The target was a bacterial putative restriction endonuclease domain-containing protein.

Target sequence: MALRPPRGVRRLRRSHPAGRAGIEHPRLTSSSLTGLKAERPVLHRWTRHEYARLIDESFLDEDEPVELLDGLLLMKEPQTSPHRTAVLLVEKAVERAFGEGWFVQTQSPITLGDRSEPEPDVCVVRGSPRDYVDAHPTRPALVVEVAQSGLRLARGRKAAAYARARTADYWIVNLVDRVLEVHREPARPGPARRHWGYAAIEMLDADAMITPLAAPSAAIRVAELLP

Starting binder sequence: MSAKELKGEVKVAFLRLLEALSNEDSSDEELERELARYLEAAFKYAEKVGVDLEDVERGIREIAEELGEFREIFEAILLYVLQVVMFPEKEKR

Computed backbone of the complex, before any changes:
Amino acid sequence: MALRPPRGVRRLRRSHPAGRAGIEHPRLTSSSLTGLKAERPVLHRWTRHEYARLIDESFLDEDEPVELLDGLLLMKEPQTSPHRTAVLLVEKAVERAFGEGWFVQTQSPITLGDRSEPEPDVCVVRGSPRDYVDAHPTRPALVVEVAQSGLRLARGRKAAAYARARTADYWIVNLVDRVLEVHREPARPGPARRHWGYAAIEMLDADAMITPLAAPSAAIRVAELLP
Amino acid sequence: MSAKELKGEVKVAFLRLLEALSNEDSSDEELERELARYLEAAFKYAEKVGVDLEDVERGIREIAEELGEFREIFEAILLYVLQVVMFPEKEKR
């Protein structure tokens, strides 16, 4: 059941895997090795410059559904009708909730350090669009992901990357269960937690109200965000 | 096939594997199939442009030996192979 490259993968150059398990599932051992083997592949994380090079060399087009998050390349969730509808509903709701002095952008890049340039479905940043002519936003007040097939990624690696960037208010519009997941209080790795994440997670059904942290006078009914 | 055409095949296989890894419903069999296609495409390109396949194979083996989660191994292999095949001069740091 392990990762099983095709059988006979000793060289992989034969390339006709027979489907028989050729590589056993590895049992990880933290060998205390000479530690400095050629940079361990599992630990390599892509920088924004490396990602940009893929685009500059035409391996990826700018329109490919790929984003860089915490050094990993991720597939963006498909733009199904329910997904697109939820993005529009969220956009309208947060525009009303935040009001003047705030800029809402959708499915557009933000820069979260040297290894993250995600394109969240919706995010709210201070200022106006003209403030960002020369650089992407770096400090969103709210990030919202709409998730159906990508729910695991939204709760896992995306949440970790946003938490590491100290994004205080992270919402997942969960189309599978029809709830709003409200993730708050970024928390660093430690004895009880292997990865960055959020220490406060609340599931709100359609009848609930939510107030964005950065718009304390606002109230949004969760049903407004659900298609 | 030309290097450009082989690079295009690597791109297609890369995107298919990435999509399968991003889909919670993908079966282990589907992931294995897409990984095999990706490695085959990447190795054909690597041979065309002169990347040392023995180094790539060793890196894949080390990844498989270090990781305990099935999807985590596939994700690590996806990124490692792409980096080595597309940016070989960086590997020599």

All structures and binding outcomes here were predicted by a model, and none was measured experimentally.

Trial 1 introduced V10I, L15K and A76W into the starting binder, which served as the first template, and predicted binding was weaker. In the binder's first helix, V10 had rested against target F59, while L15 had only grazed target L60, E64, V66 and M75. Binder A76, in helix 4, had brushed target V42. The variant could not be placed reliably, and no single mutation could be blamed. None was kept.

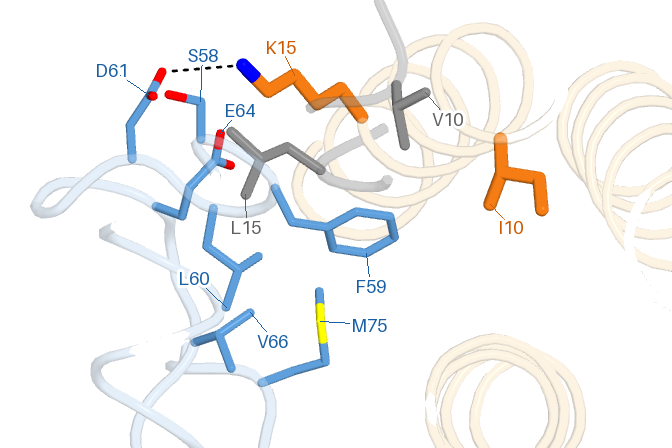
L15K and V10I near target F59, E64, V66 and M75, with old side chains in gray, new ones in orange and target residues in blue. Throughout, dashed lines are the polar contacts of just the one model drawn; the text goes by what most predictions agree on, which may be fewer bonds.

Trial 2 made Q83A in helix 4, and the modelled interface improved greatly. The glutamine had hydrogen-bonded to target H44 and lain against both H44 and W46. Alanine lost the bond but kept the packing, and the binder shifted, bringing its F87 against target E50. A small side chain probably let the helix settle better on the two rings. This variant became the template.

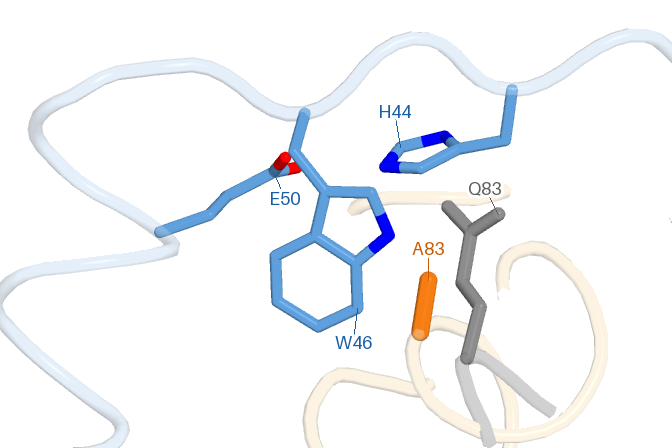
Q83A with target H44, W46 and E50.

With K11Y in trial 3, predicted binding was far weaker. From helix 1, the lysine had formed salt bridges with target D61 and E64 and leaned on F59 and E64. The model found no dependable pose for the variant, plausibly because tyrosine offered no positive charge to the acidic pair. The template kept K11.

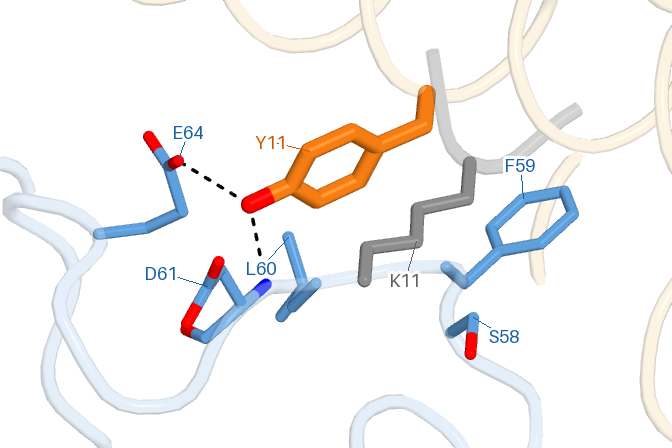
K11Y beside target F59, D61 and E64.

Trial 4, K44D in helix 2, came out about level with the template and was not adopted. Although the pose moved, neither side chain held a lasting contact with the target, which may be why the charge reversal mattered so little.

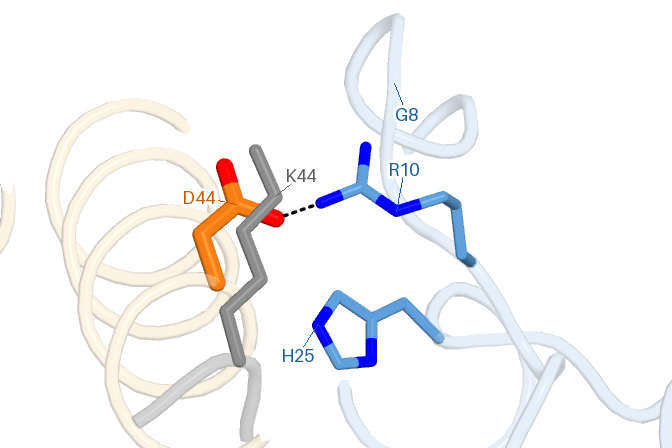
K44D with target G8, R10 and H25.

Trial 5 tested K11F, which was far inferior by the score and was discarded. As with tyrosine, no trustworthy pose emerged. Phenylalanine could in principle pack with target F59, but a ring apparently did not make up for the lysine's salt bridges to target D61 and E64.

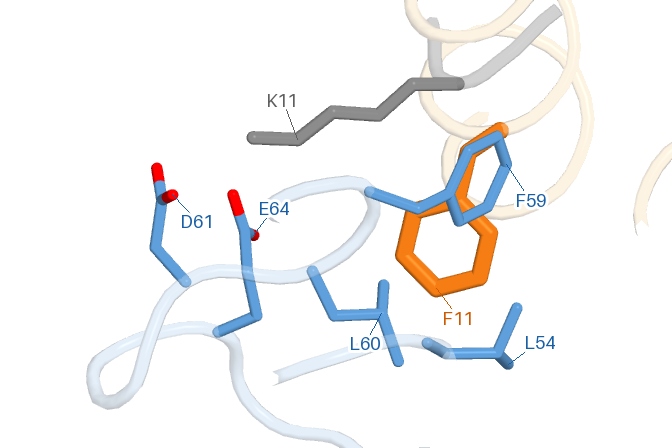
K11F laid onto the template's pose, near target F59, D61 and E64.

In trial 6, F14Y in helix 1 made predicted binding much weaker. The phenylalanine had sat against target F59 and L73, whereas the variant's placement was uncertain. Tyrosine adds only a hydroxyl, so this hydrophobic patch may have lacked either the room or a hydrogen-bond partner for it. The binder retained F14.

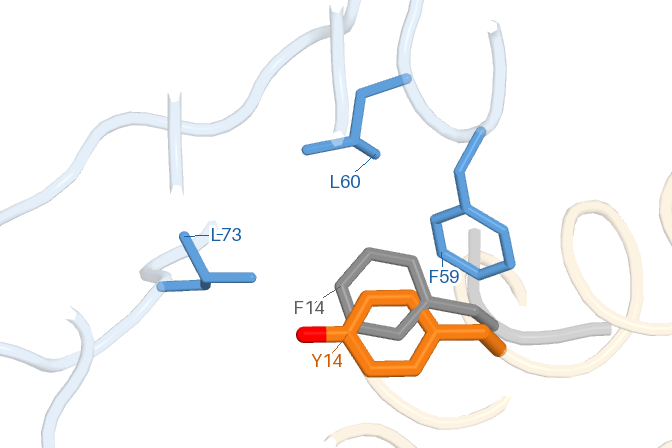
F14Y among target F59, L60 and L73.

Trial 7 combined L15N, E32W and E69Y, and the result was far inferior by the score. Binder L15 had met the target only lightly, and neither E32 in helix 2 nor the loop residue E69 had engaged it consistently. Those contacts did not explain the loss, and the variant had no reliable pose to inspect. The template was unchanged.

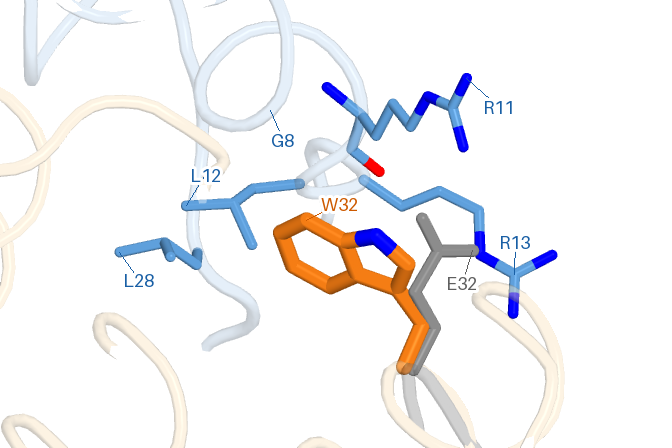
E32W laid onto the template's pose, with target R11, L12 and R13.

Trial 8 put L18W into helix 1, and the modelled interface deteriorated sharply. Leucine had fitted against the target's strand residues V66, L74 and M75. With tryptophan, the model could not settle on a binding position, suggesting that the ring was too bulky for this nonpolar surface. Leucine stayed.

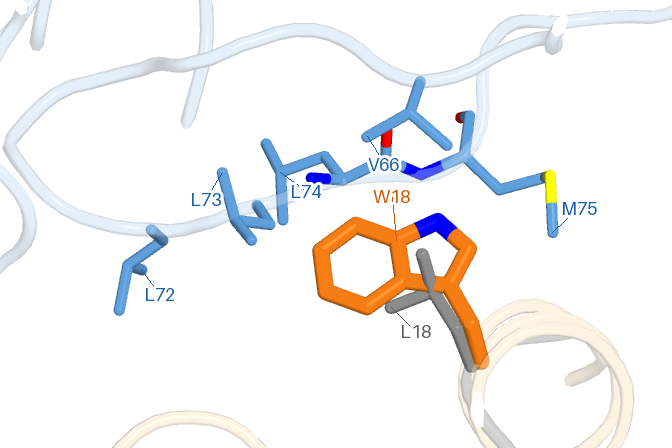
L18W superimposed on the template's pose, beside target V66, L74 and M75.

A64E, in helix 3, gave stronger predicted binding in trial 9. Both alanine and glutamate touched target L12, and the pose shifted without a new salt bridge or hydrogen bond, so the contacts left the gain unexplained. A64E joined Q83A in the template.

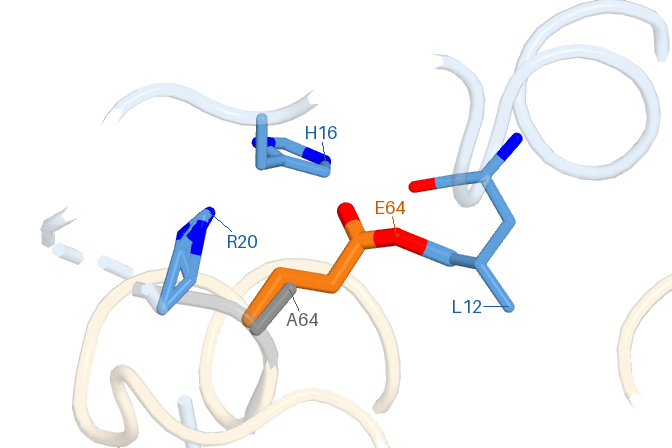
A64E near target L12, H16 and R20, with the old binder laid onto the new pose.

Trial 10 brought together L15M, L82V and E91L, and the modelled interface deteriorated. Methionine packed against target P65, V66 and M75, where leucine had made only glancing contact. Valine in helix 4 kept its predecessor's partners, target W46 and F59, and loop position 91 still had no stable partner. As the binder shifted, its K7 gained a hydrogen bond to the backbone of target E57 and its E89 a salt bridge to target R53, while its F87 left target E50. The added contacts thus did not yield a better design. Valine's shorter reach and poorer fit to helices may have contributed, but it was not tested alone. The set was dropped.

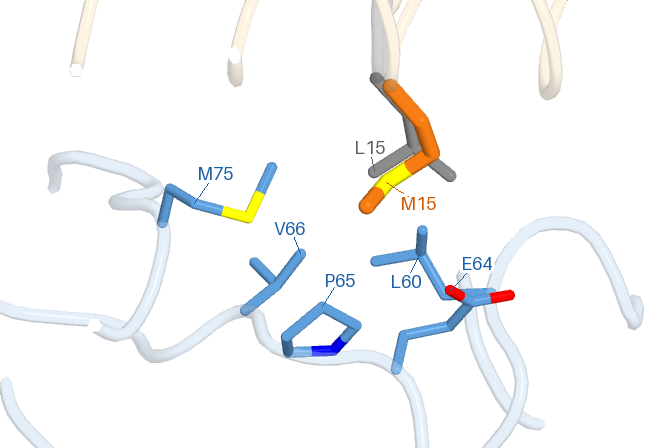
L15M with target P65, V66 and M75.

Trial 11 carried F70V, F74T and E91Y and was superior by the score. Unlike the glutamate, the loop tyrosine reached the target, lying against H44 and hydrogen-bonding to E50. Binder positions 70 and 74, in helix 4, had no persistent target contact before or after. In the shifted pose, binder I63 met target P41, and binder E89 formed a salt bridge with target R53. The tyrosine offered the most direct explanation, although the other mutations could have altered how the helices sat. All three entered the template.

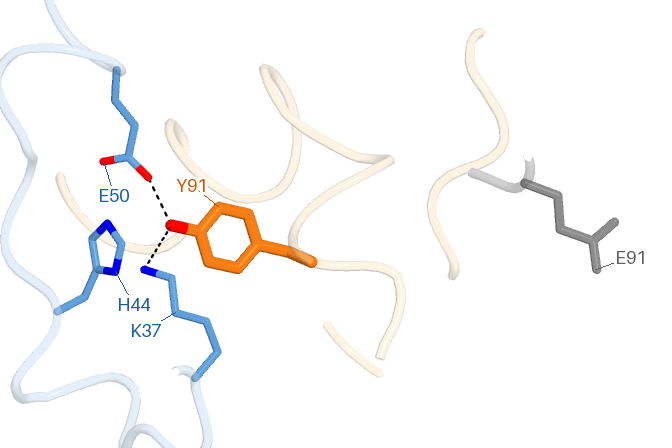
E91Y with target K37, H44 and E50, the old binder overlaid on the new pose.

For K11V in trial 12, predicted binding was far weaker, and the template stood. Valine touched target S58 and F59, but the salt bridges to target D61 and E64 were gone and the binder took a different pose. A small aliphatic residue had now fared as poorly as the aromatic ones, pointing to the lost charge as the likely common cause.

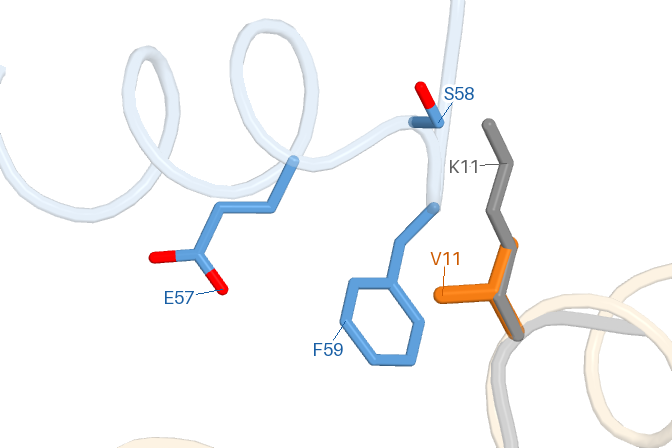
K11V near target E57, S58 and F59, with the old binder laid onto the new pose.

Trial 13 made E65I in helix 3 and left predicted binding essentially unchanged. The pose shifted, but neither residue engaged the target steadily, so the added hydrophobic surface seemed to have no partner. The mutation was not carried forward.

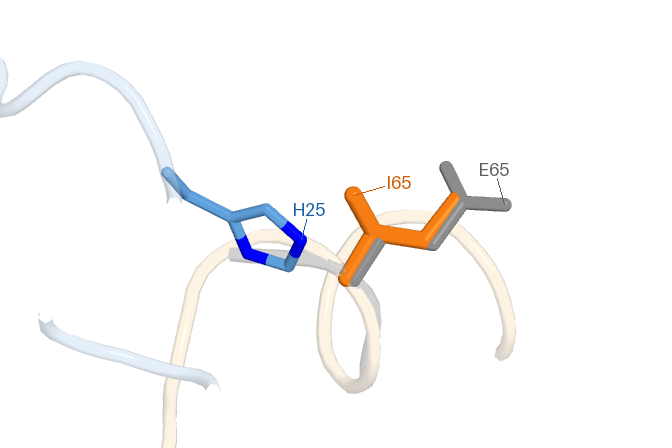
E65I and target H25, with the old binder superimposed on the new pose.

In trial 14, L79F in helix 4 was inferior by the score. Leucine had nestled against target W46, L72 and L73, with a backbone hydrogen bond to W46. Phenylalanine kept those neighbours and added target L43, but the bond disappeared. The binder moved, gaining a hydrogen bond from its K7 to the backbone of target E57 and a contact from its E19 to target M75. Meanwhile, binder L18 parted from target L74, and binder E62 and I63 from target P41. The larger ring appeared to disturb packing well beyond its own site, and the template kept leucine.

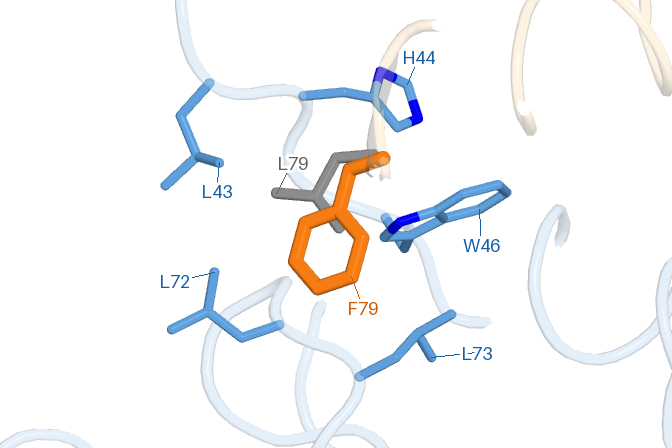
L79F among target L43, W46, L72 and L73, with the old binder laid onto the new pose.

Trial 15 tested E57K in the binder's third helix, and the modelled interface was neither clearly better nor worse. The pose moved, but neither charge found a regular partner on the target, consistent with a position outside the interface. The template remained as it was.

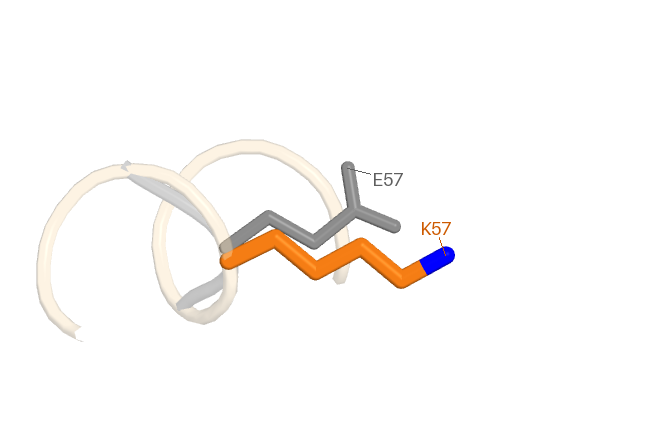
E57K with the old binder laid onto the new pose and no target residue near enough to draw.

The best design overall came from trial 11 and carried A64E, F70V, F74T, Q83A and E91Y. It was far superior to the starting binder by the score, and its interface was modelled with confidence.

Final binder sequence: MSAKELKGEVKVAFLRLLEALSNEDSSDEELERELARYLEAAFKYAEKVGVDLEDVERGIREIEEELGEVREITEAILLYVLAVVMFPEKYKR

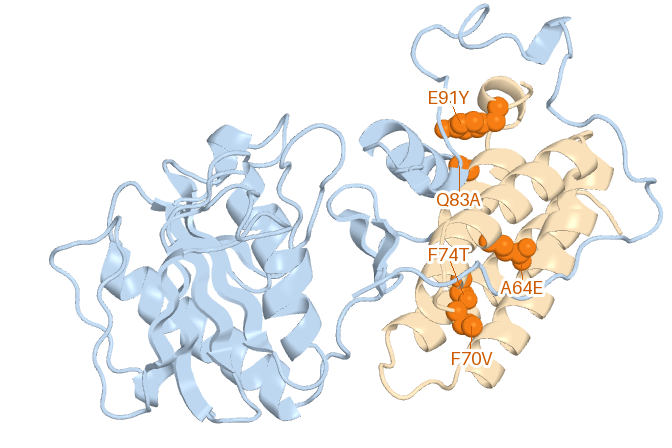
The final complex, with the target in pale blue, the binder in pale orange and side chains that differ from the start as orange spheres.

Against this target, the predictions favored a hydrophobic face built from binder helices 1 and 4. Helix 1 supplied phenylalanine at 14 for target F59, L60 and L73, and leucine at 18 for target V66 and L73 to M75. Helix 4 supplied leucines at 79 and 82 around target W46, and a small alanine at 83 against target H44 and W46, the one mutation that gave a large gain by itself. Binder M86 and F87 extended this face to target L54, while binder I63 covered target P41 and V42.

Around that face, the predictions favored complementary charges, most clearly lysine at binder position 11 opposite target D61 and E64. Binder E24, E66, E75, E89 and K90 paired with target R152, R40, R157, R53 and E50, respectively, though none was varied. Glutamate was preferred at binder position 64 for no evident reason, and tyrosine at 91 was supported only together with V70 and T74. The changes to avoid were uncharged replacements for K11, a hydroxyl on F14, aromatic bulk in place of L18 or L79, and glutamine at 83. Altering the charge at binder positions 44, 57 and 65 brought no predicted benefit.